Researcher: This site mixes aromatic rings and prolines, which favor nonpolar cover, with histidines and charged side chains, which need polar partners or water. How can an antibody satisfy both? The target is the ferredoxin component of the naphthalene 1,2-dioxygenase/salicylate 5-hydroxylase systems from Alphaproteobacteria.

Its sequence is: MLPGGNKDFQDACSTMQVPKTGVFFTTVGSQEVMLSRDRQGEIVAFSGFCTHSFGRLEGGEIEEGEITCPHHGARFDTRTGRSKSACPNLPKFDVRIEGRRVLVRPDR

The starting antibody Fv is: VH: QVQLQQPGAELVKPGASVKLSCKASGYISENDIENWVKQRPGQGLEWIGNIFLGFSFINYNERFKSKATLTVDTSSSTAYMQLSSLTSDDSAVYYCARLFLILVEEWYWGQGTLVTVSA VL: EIVMTQAAPSVPVTPGESVSISCRSSKSFPPSYSDHNIYWFLQRPGQSPQLLIYRASIRASGVPDRFSGSGSGTAFTLRISRVEAEDVGVYYCLQMYELSMTFGAGTKLELK

Folding the sequences together gives this model.
């Protein structure tokens, strides 16, 4: 089994920390995680590492459901993780809500 | 620990092509990046390119863009690099190296494949 | 393309000595971001490279604390305190700031 393939869900944050618009960054194990809400208001989780610069997306400018990477300006849809630049989409992680806790199953 | 298995050596003729394999122990994650690196005898490391395994997204060093073709077979956890139109300048050790992009970053290197281009 | 220059092709050192190996980039990296995109590898004789330092200053798992990395802008340094015989080999820096990654040419550490 490769590392990260079948990890269990881990505690990430409170549901109240994930804004209706914008993003919340946290770490789950060794994974940087970017949390946001989709168009239905459901919490979604993505890798917090830019697929262009390999740097952290935290600190990037956020406008209307888009985050701009602070390193080279790569742009990503915060609701879907879709890249709007010449780089891969952000990896998406499974989310589970238990009470007021957000649990995430990272790729690692 | 992840291990990357590469064949030890390939003897090939000028003008031919060779397809080098790099098999991982286990399965491939979308967050994994497979790099390929050339090292001529007594020389330094030269980055050839990489492939984002989950997306088949590929980046090449411009100097290798017409020489190397990277692919991946996720069902067998094997990455490939094909080198075309071989010349003696292509004689080198070729490494695969897997990058896990996480907070505690990890790089795993194969043992390298020695490619010898000889008439 | 970002060029990574390791000006010294080799550095002779006496066991127990401290040494610094330099790596300079052709492009300046912002201190708050680019310092995390510089990596150091050691290739011991006859072996594959191994990661020593990632993101400019963080030791990889299992790397002794006598290895440390620092730097900002265009200048990055690997420092080895109390050099041991097992530290012999070639040290490479790598930039991963852009999708097209670039190694420095390497610096060979040799015991006198």
């Amino acid at each position: 089994m490769l590392p990260g393939g079948n990890k269990d869900f881990q505690d990430a944050c409170s549901t109240m920390q994930v804004p209706k618009t914008g993003v919340f960054f946290t770490t789950v194990g060794s994974q940087e995680v970017m949390l946001s809400r989709d168009r239905q208001g459901e919490i979604v989780a993505f890798s917090g590492f830019c697929t262009h610069s390999f740097g952290r997306l935290e600190g990037g400018e956020i406008e209307e459901g888009e985050i701009t990477c602070p390193h080279h300006g790569a742009r990503f849809d915060t609701r879907t993780g879709r890249s709007k630049s010449a780089c891969p989409n952000l990896p998406k992680f499974d989310v589970r809500i238990e009470g007021r806790r957000v649990l995430v199953r990272p790729d690692r | 620990q992840v291990q990357l298995q590469q064949p030890g050596a390939e003897l090939v003729k000028p003008g031919a092509s060779v397809k080098l394999s790099c098999k991982a122990s286990g399965y491939i994650s979308e967050n994994d990046i497979e790099n390929w690196v050339k090292q001529r005898p007594g020389q330094g490391l030269e980055w050839i390119g990489n492939i984002f395994l989950g997306f088949s997204f590929i980046n090449y060093n411009e100097r290798f863009k017409s020489k190397a073709t990277l692919t991946v077979d996720t069902s067998s956890s094997t990455a490939y690099m094909q080198l075309s139109s071989l010349t003696s300048d292509d004689s080198a050790v070729y490494y695969c190296a897997r990058l896990f992009l996480i907070l505690v970053e990890e790089w795993y290197w194969g043992q390298g494949t020695l490619v010898t281009v000889s008439a | 393309e970002i060029v990574m220059t390791q000006a010294a092709p080799s550095v002779p050192v006496t066991p127990g000595e401290s040494v610094s190996i330099s790596c300079r980039s052709s492009k300046s990296f912002p201190p708050s971001y680019s310092d995390h995109n510089i990596y150091w590898f050691l290739q011991r004789p006859g072996q594959s490279p191994q990661l020593l330092i990632y993101r400019a200053s963080i030791r990889a798992s299992g790397v002794p604390d006598r290895f440390s990395g620092s730097g900002s802008g265009t200048a990055f340094t690997l420092r080895i305190s109390r050099v041991e015989a097992e530290d012999v080999g070639v040290y490479y820096c790598l930039q991963m700031y852009e999708l097209s990654m670039t190694f420095g040419a390497g610096t060979k550490l040799e015991l006198k």

Modeller: The structures and effects discussed here are a structural model's predictions, plausible but unconfirmed by measurement. Numbering runs sequentially along each chain, and each mutant is compared with the parent sequence, the best design up to that point.

Researcher: True or false: heavy-chain L103T makes the antibody a weaker binder.

Modeller: False, it is predicted to bind more strongly. In CDR-H3, leucine rests against target Thr27 and Ser30, whereas the smaller, polar threonine meets Ser30 and Gln31, plausibly suiting this polar edge. Nearby, heavy-chain Val104 reaches target Phe54, and heavy-chain Glu106 gains a salt bridge to target Arg108. The mutation joins the parent sequence.

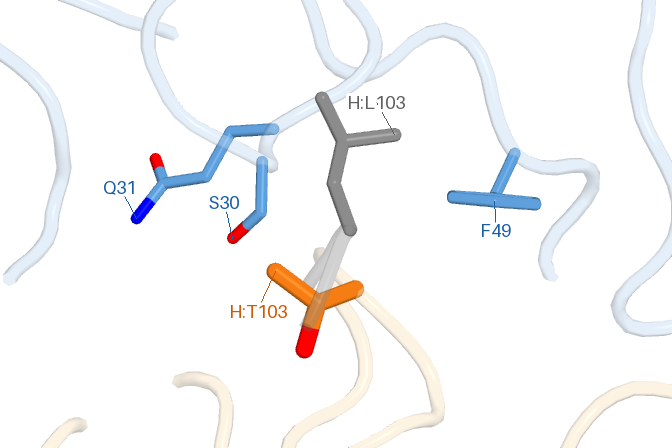
Heavy-chain L103T, with the old binder overlaid on the new pose, shows the old side chain in gray, the new in orange, and target Ser30, Gln31 and Phe49 in blue. Dashes in these pictures mark polar contacts in a single prediction; the description keeps to bonds found in a majority of the models.

Researcher: Are heavy-chain L101F and V104L, with light-chain P31S, bad news for binding?

Modeller: No, good news: predicted binding rises greatly. In CDR-H3, Phe101 keeps leucine's contacts with target Phe54 and Pro91 and adds Phe49, Cys50 and Thr51. Heavy-chain Leu104 covers target Phe49 and Phe54 as valine does, while light-chain position 31 has no stable contact either way. The broad ring probably fills this hydrophobic patch better, though its effect is not isolated. All three mutations carry forward.

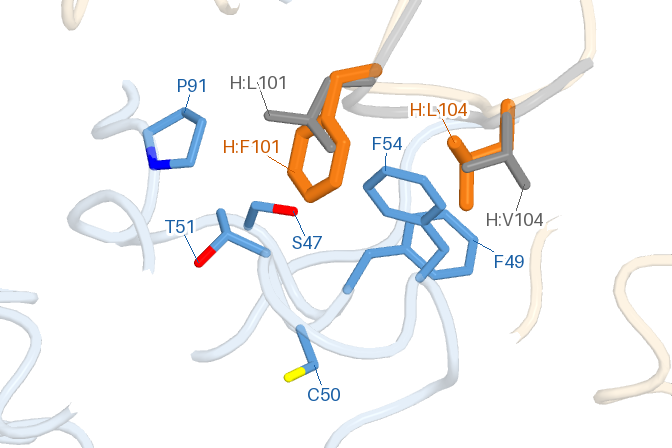
Heavy-chain L101F and V104L are shown with target Phe49, Cys50, Thr51, Phe54 and Pro91.

Researcher: Is the interaction likely to be reinforced by heavy-chain G26Q and F100Y with light-chain R55N and Y97S?

Modeller: Yes, it is predicted to be reinforced. Heavy-chain Tyr100 retains the packing against target Asp107 and Arg108 and adds hydrogen bonds to Gln31 and Asp107. In CDR-L2, R55N removes a positive charge near target Arg56, probably easing repulsion. In CDR-L3, Ser97 gives up tyrosine's packing on target His71 and His72, but neighboring Glu98 gains a backbone hydrogen bond to target His52. Heavy-chain position 26 stays unengaged. The credit cannot be divided, and all four enter the parent sequence.

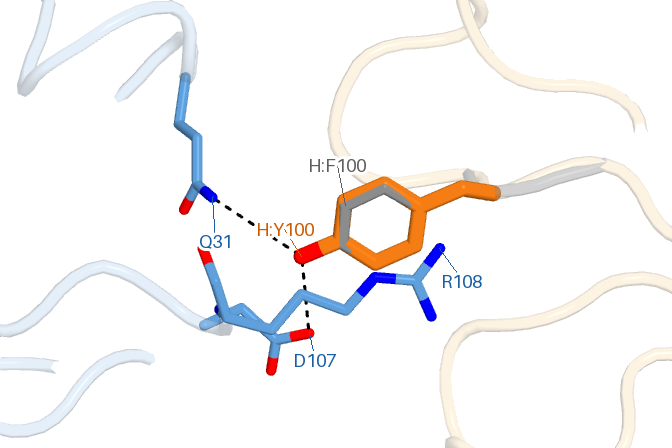
Heavy-chain F100Y is shown with target Gln31, Asp107 and Arg108.

Researcher: True or false: heavy-chain N31Y, F52W and I102L weaken binding.

Modeller: True, predicted binding weakens, so the parent sequence stands. In CDR-H1, Tyr31 still touches target Pro91 but loses asparagine's hydrogen bond to Asp107. In CDR-H2, Trp52 adds target Thr51 to its contacts, while heavy-chain Phe55 loses target Pro88 and Asn89. Heavy-chain Leu102 keeps isoleucine's partners. The lost bond or crowding by the larger rings could be responsible.

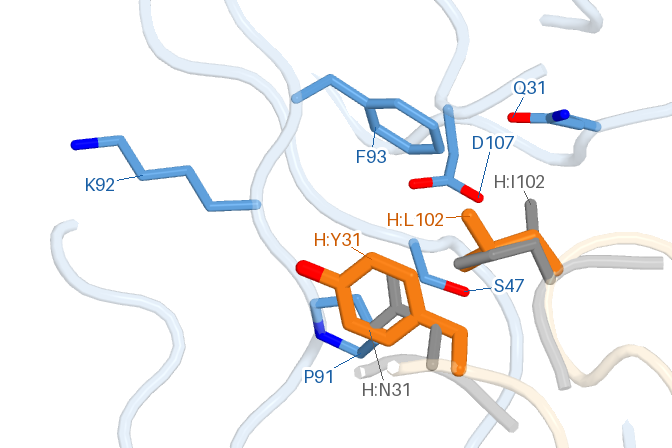
Heavy-chain I102L and N31Y are shown with target Gln31, Pro91, Phe93 and Asp107.

Researcher: Is light-chain S32K bad news for binding?

Modeller: No, the prediction is neutral, and it is not adopted. This CDR-L1 serine has no stable partner, while lysine gains a backbone hydrogen bond with target Arg56. Such a bond may merely replace one to water.

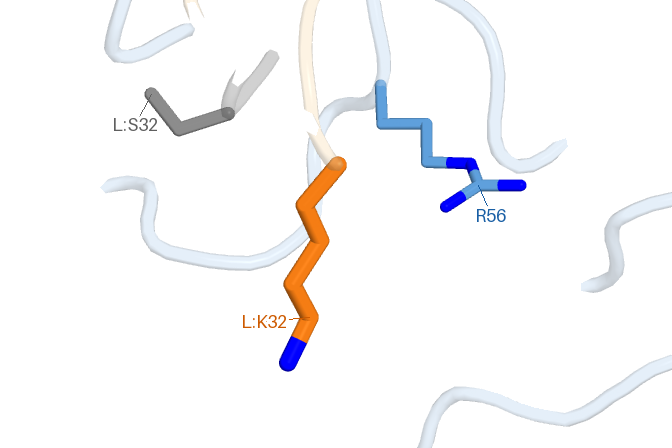
Light-chain S32K is shown with target Arg56.

Researcher: Are heavy-chain F52I, Y100R and T103S likely to reinforce the interaction?

Modeller: No, they are predicted to undermine it severely. In the parent sequence, Phe52 lies against target Phe54 and Pro88, Tyr100 bonds to target Gln31 and Asp107, and Thr103 only grazes the surface. Losing both rings is a plausible cause, but the mutant cannot be placed reliably, so its contacts are unknown.

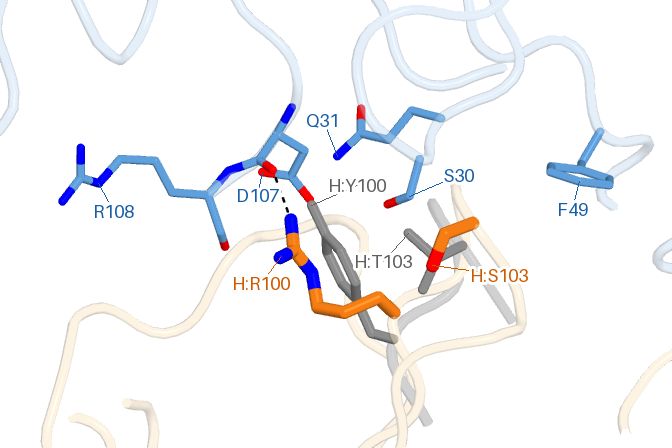
Heavy-chain Y100R and T103S are shown with target Ser30, Gln31, Asp107 and Arg108.

Researcher: True or false: light-chain Y33N makes a weaker binder.

Modeller: False; predicted binding barely shifts. The CDR-L1 tyrosine leans on target His71, whereas asparagine only brushes target Arg56 and Glu58. That ring contact seems dispensable, though the parent sequence keeps it.

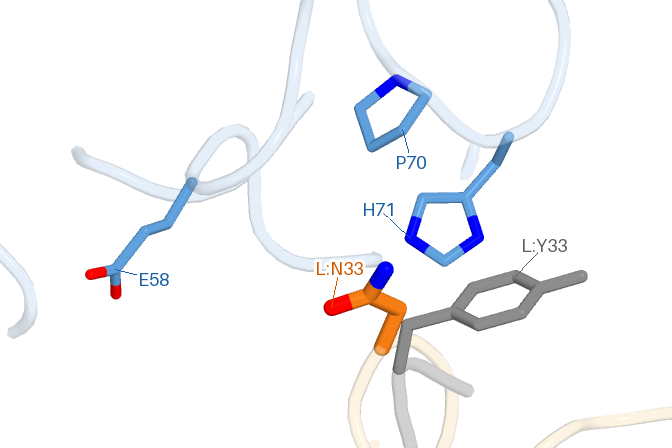
Light-chain Y33N is shown with target Glu58, Pro70 and His71.

Researcher: Frankly, are heavy-chain N31K, F57L and F101R bad news?

Modeller: Yes, predicted binding suffers badly, and no trustworthy pose emerges. The mutations replace the asparagine bonded to target Asp107, the CDR-H2 ring covering target Ala86, Cys87 and Pro88, and the CDR-H3 ring against target Phe49 and Phe54. Burying arginine's charge in that last patch would probably be costly.

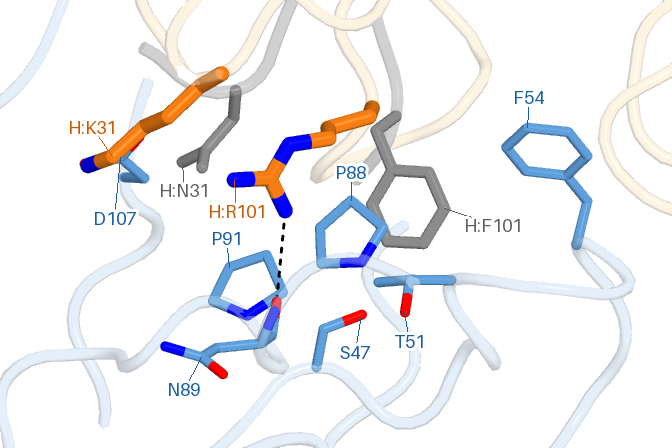
Heavy-chain F101R and N31K are shown with target Thr51, Phe54, Pro91 and Asp107.

Researcher: Would heavy-chain S29T, F52I and F101P, with light-chain Y33E, reinforce the interaction?

Modeller: No, it is expected to be much weaker, with no dependable pose to inspect. Heavy-chain Ser29 hardly meets the target, and light-chain Tyr33 tolerates asparagine, so suspicion falls on the two rings lost from around target Phe54. Proline could also distort CDR-H3 by restricting its backbone.

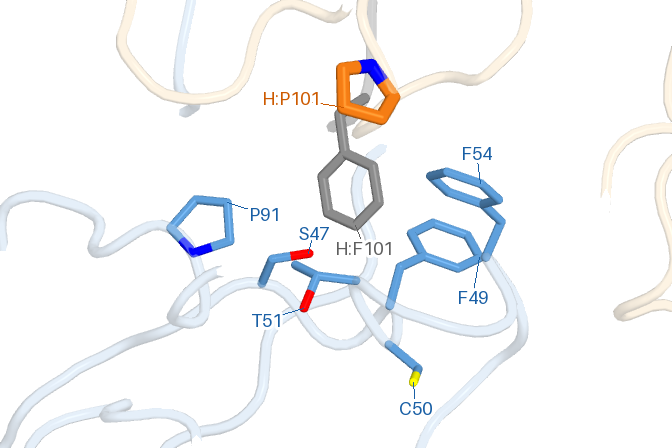
Heavy-chain F101P is shown with target Phe49, Cys50, Thr51, Phe54 and Pro91.

Researcher: True or false: light-chain L99P weakens binding.

Modeller: False; modelled binding hardly moves, and leucine stays. Both residues contact target His52 from CDR-L3, but proline, which has no amide hydrogen, loses the backbone hydrogen bond to it. That bond apparently contributes little overall.

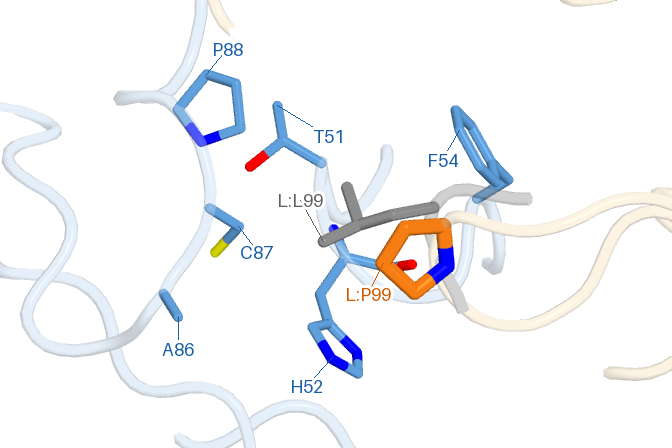
Light-chain L99P is shown with target Thr51, His52, Phe54 and Cys87.

Researcher: Are heavy-chain F52N and Y100F, with light-chain H36M, bad news?

Modeller: Yes, computed binding falls steeply. Heavy-chain Asn52 loses the ring's hold on target Phe54 and Pro88, and light-chain Met36 loses histidine's contact with target Phe49. Heavy-chain Phe100 still packs but, lacking the hydroxyl, no longer bonds to target Gln31 or Asp107. The salt bridge from heavy-chain Glu106 to target Arg108 also goes. These losses probably add up.

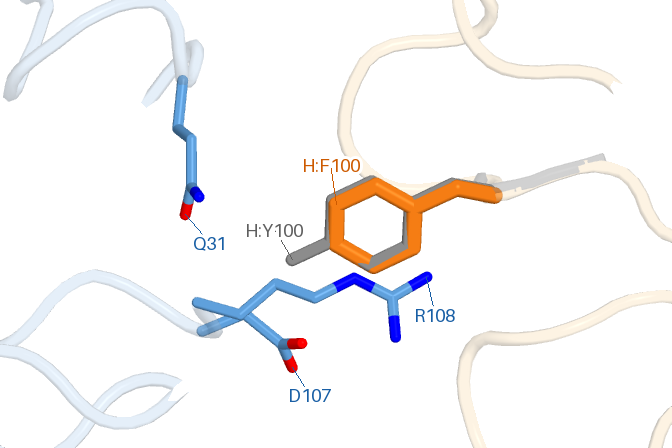
Heavy-chain Y100F is shown with target Gln31, Asp107 and Arg108.

Researcher: Is the interaction likely to be reinforced by heavy-chain F57W, Y100Q, T103L and E105D?

Modeller: No, it is predicted to be greatly undermined. Trp57 keeps phenylalanine's partners, Leu103 settles against target Gln31, and position 105 remains marginal. Gln100, however, only skims target Arg108, forfeiting tyrosine's packing and hydrogen bonds, and heavy-chain Ile102 loses target Asp107. Position 100 is the likeliest cause, though it is not changed alone.

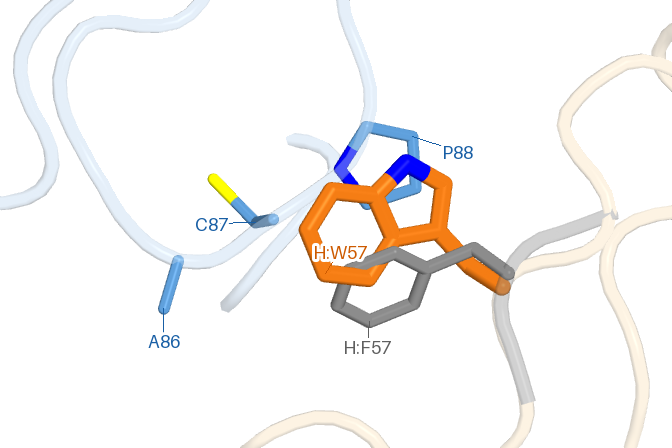
Heavy-chain F57W is shown with target Ala86, Cys87 and Pro88.

Researcher: True or false: heavy-chain N31D, D32T and I33L make a weaker binder.

Modeller: True, far weaker in the prediction, and its placement is uncertain. In the parent sequence, these CDR-H1 residues respectively hydrogen-bond to target Asp107, form a salt bridge with Arg108 and touch Phe54. Putting an acid beside the target's aspartate while removing a partner of its arginine plausibly spoils the charge match.

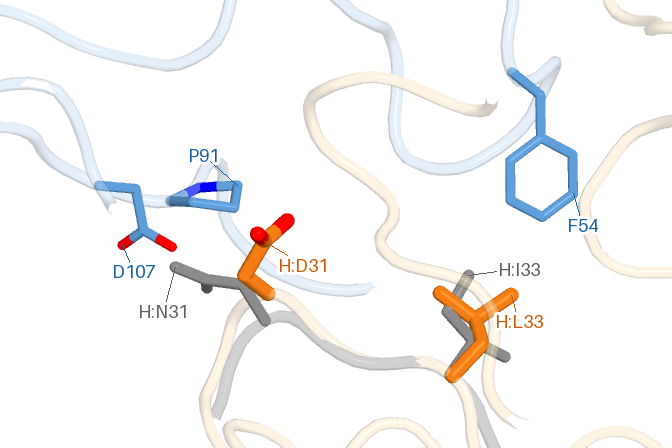
Heavy-chain N31D and I33L, overlaid on the parent sequence's pose, are shown with target Phe54, Pro91 and Asp107.

Researcher: Is heavy-chain Y100R, with light-chain M96F, S97I and L99T, bad news?

Modeller: Yes, predicted binding suffers heavily. Arg100 trades tyrosine's contacts for a salt bridge to target Asp107, but the pose shifts, and heavy-chain Asn31 and Asp32 lose their bonds to target Asp107 and Arg108. In CDR-L3, Phe96 still meets target Phe54, Ile97 stays peripheral, and Thr99 almost lets go of target His52. An attractive charge pair apparently cannot repay the wider disruption.

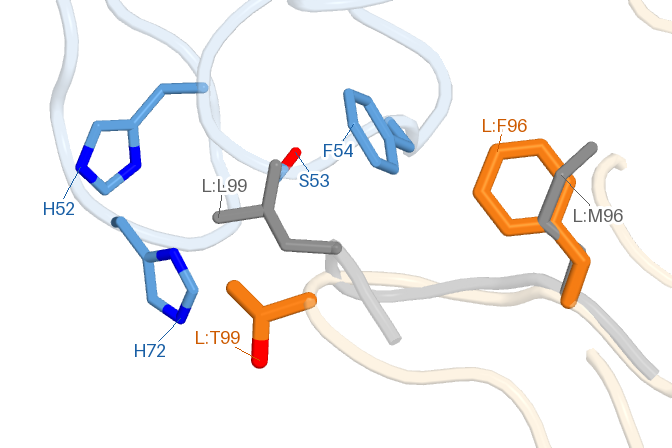
Light-chain L99T and M96F, with the old binder overlaid on the new pose, are shown with target His52, Ser53, Phe54 and His72.

Researcher: Are heavy-chain E30K and light-chain E98D and L99P likely to reinforce the interaction?

Modeller: No, they are expected to leave it about as it is, and none is adopted. Heavy-chain position 30 has no lasting contact either way. The shorter light-chain Asp98 loses glutamate's bonds to target His52 and His72, light-chain Pro99 disengages, and heavy-chain Tyr100 loses its bond to target Gln31. The contacts do not explain why this costs so little.

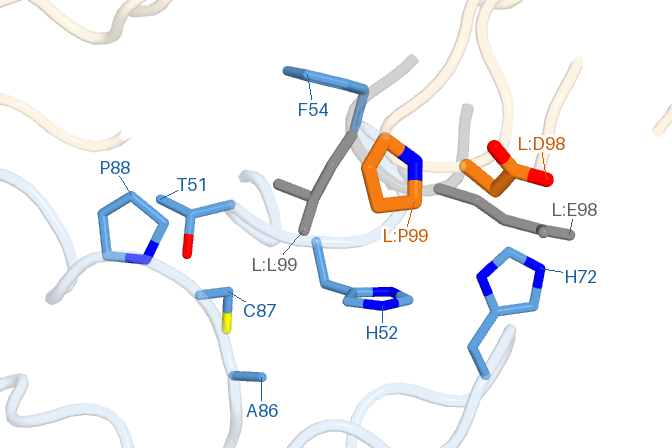
Light-chain E98D and L99P are shown with target His52, Phe54 and His72.

Researcher: True or false: heavy-chain I102K, with light-chain Y33K and L99Y, weakens binding.

Modeller: True, modelled binding is much weaker. Heavy-chain Lys102 gains a salt bridge to target Asp107 and a bond to the Lys92 backbone, yet lies against target Pro91 and Phe93, where nonpolar isoleucine may fit better. Stripping water from lysine could outweigh those gains. Light-chain Lys33 scarcely reaches target His71, and light-chain Tyr99 packs more widely but loses the backbone bond to target His52, so the blame is uncertain.

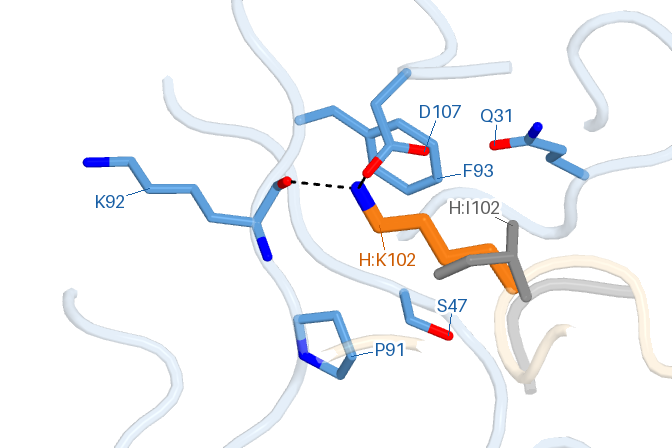
Heavy-chain I102K is shown with target Pro91, Lys92, Phe93 and Asp107.

Researcher: Are heavy-chain Y100S and L104M, with light-chain Y33K and L99F, bad news?

Modeller: Yes, predicted binding drops sharply. Heavy-chain Ser100 holds none of tyrosine's contacts, probably the main cost, while Met104 still covers target Phe49 and Phe54. Light-chain Lys33 leaves target His71. Light-chain Phe99 touches target His52 and Cys87, but both it and neighboring Glu98 lack the former backbone bonds to that histidine.

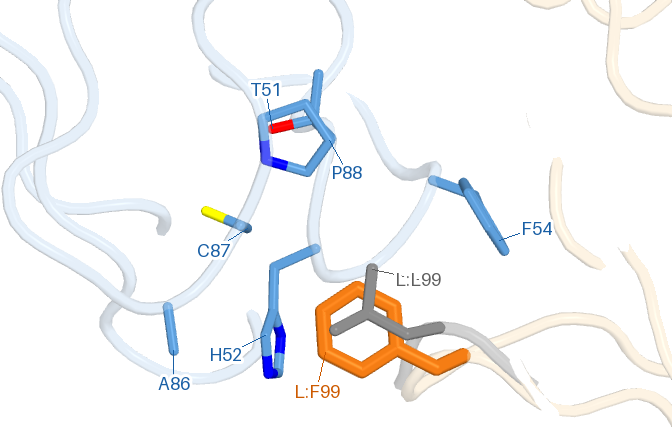
Light-chain L99F is shown with target Thr51, His52 and Cys87.

Researcher: Which design comes out best overall?

Modeller: The one combining heavy-chain G26Q, F100Y, L101F, L103T and V104L with light-chain P31S, R55N and Y97S. It is predicted to bind far better than the start, with a confidently modelled interface.

Its sequence is: VH: QVQLQQPGAELVKPGASVKLSCKASQYISENDIENWVKQRPGQGLEWIGNIFLGFSFINYNERFKSKATLTVDTSSSTAYMQLSSLTSDDSAVYYCARLYFITLEEWYWGQGTLVTVSA VL: EIVMTQAAPSVPVTPGESVSISCRSSKSFPSSYSDHNIYWFLQRPGQSPQLLIYNASIRASGVPDRFSGSGSGTAFTLRISRVEAEDVGVYYCLQMSELSMTFGAGTKLELK

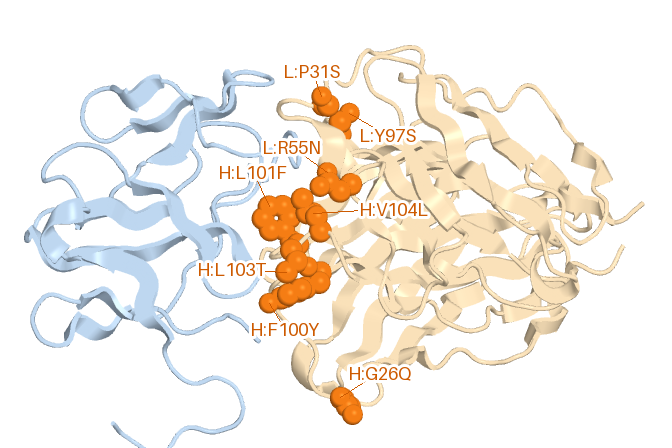
The final complex shows the target in pale blue and the binder in pale orange, with side chains that differ from the start as orange spheres.

Researcher: What does this target want from a binder?

Modeller: The predictions favor hydrophobic cover over target Phe49, Phe54, Pro88 and Pro91, supplied mainly by heavy-chain phenylalanines at 52, 55, 57 and 101 and aliphatic side chains at 33, 102 and 104. Beside it, target Asp107 and Arg108 suit a polar heavy-chain network: neutral hydrogen-bond donors at Asn31 and Tyr100, and acids at 32 and 106. On the periphery, they favor threonine over leucine at heavy-chain 103, and perhaps an uncharged light-chain 55 near target Arg56. Light-chain 33, 98 and 99, facing the target's histidines, appear more forgiving.

They argue against charges at heavy-chain 101 or 102, removing the rings at heavy-chain 52, 100 or 101, and disturbing the CDR-H1 charge match, although each warning rests on combined mutations. Above all, they favor preserving the fitted hydrophobic core and its polar rim over trading either for a new salt bridge.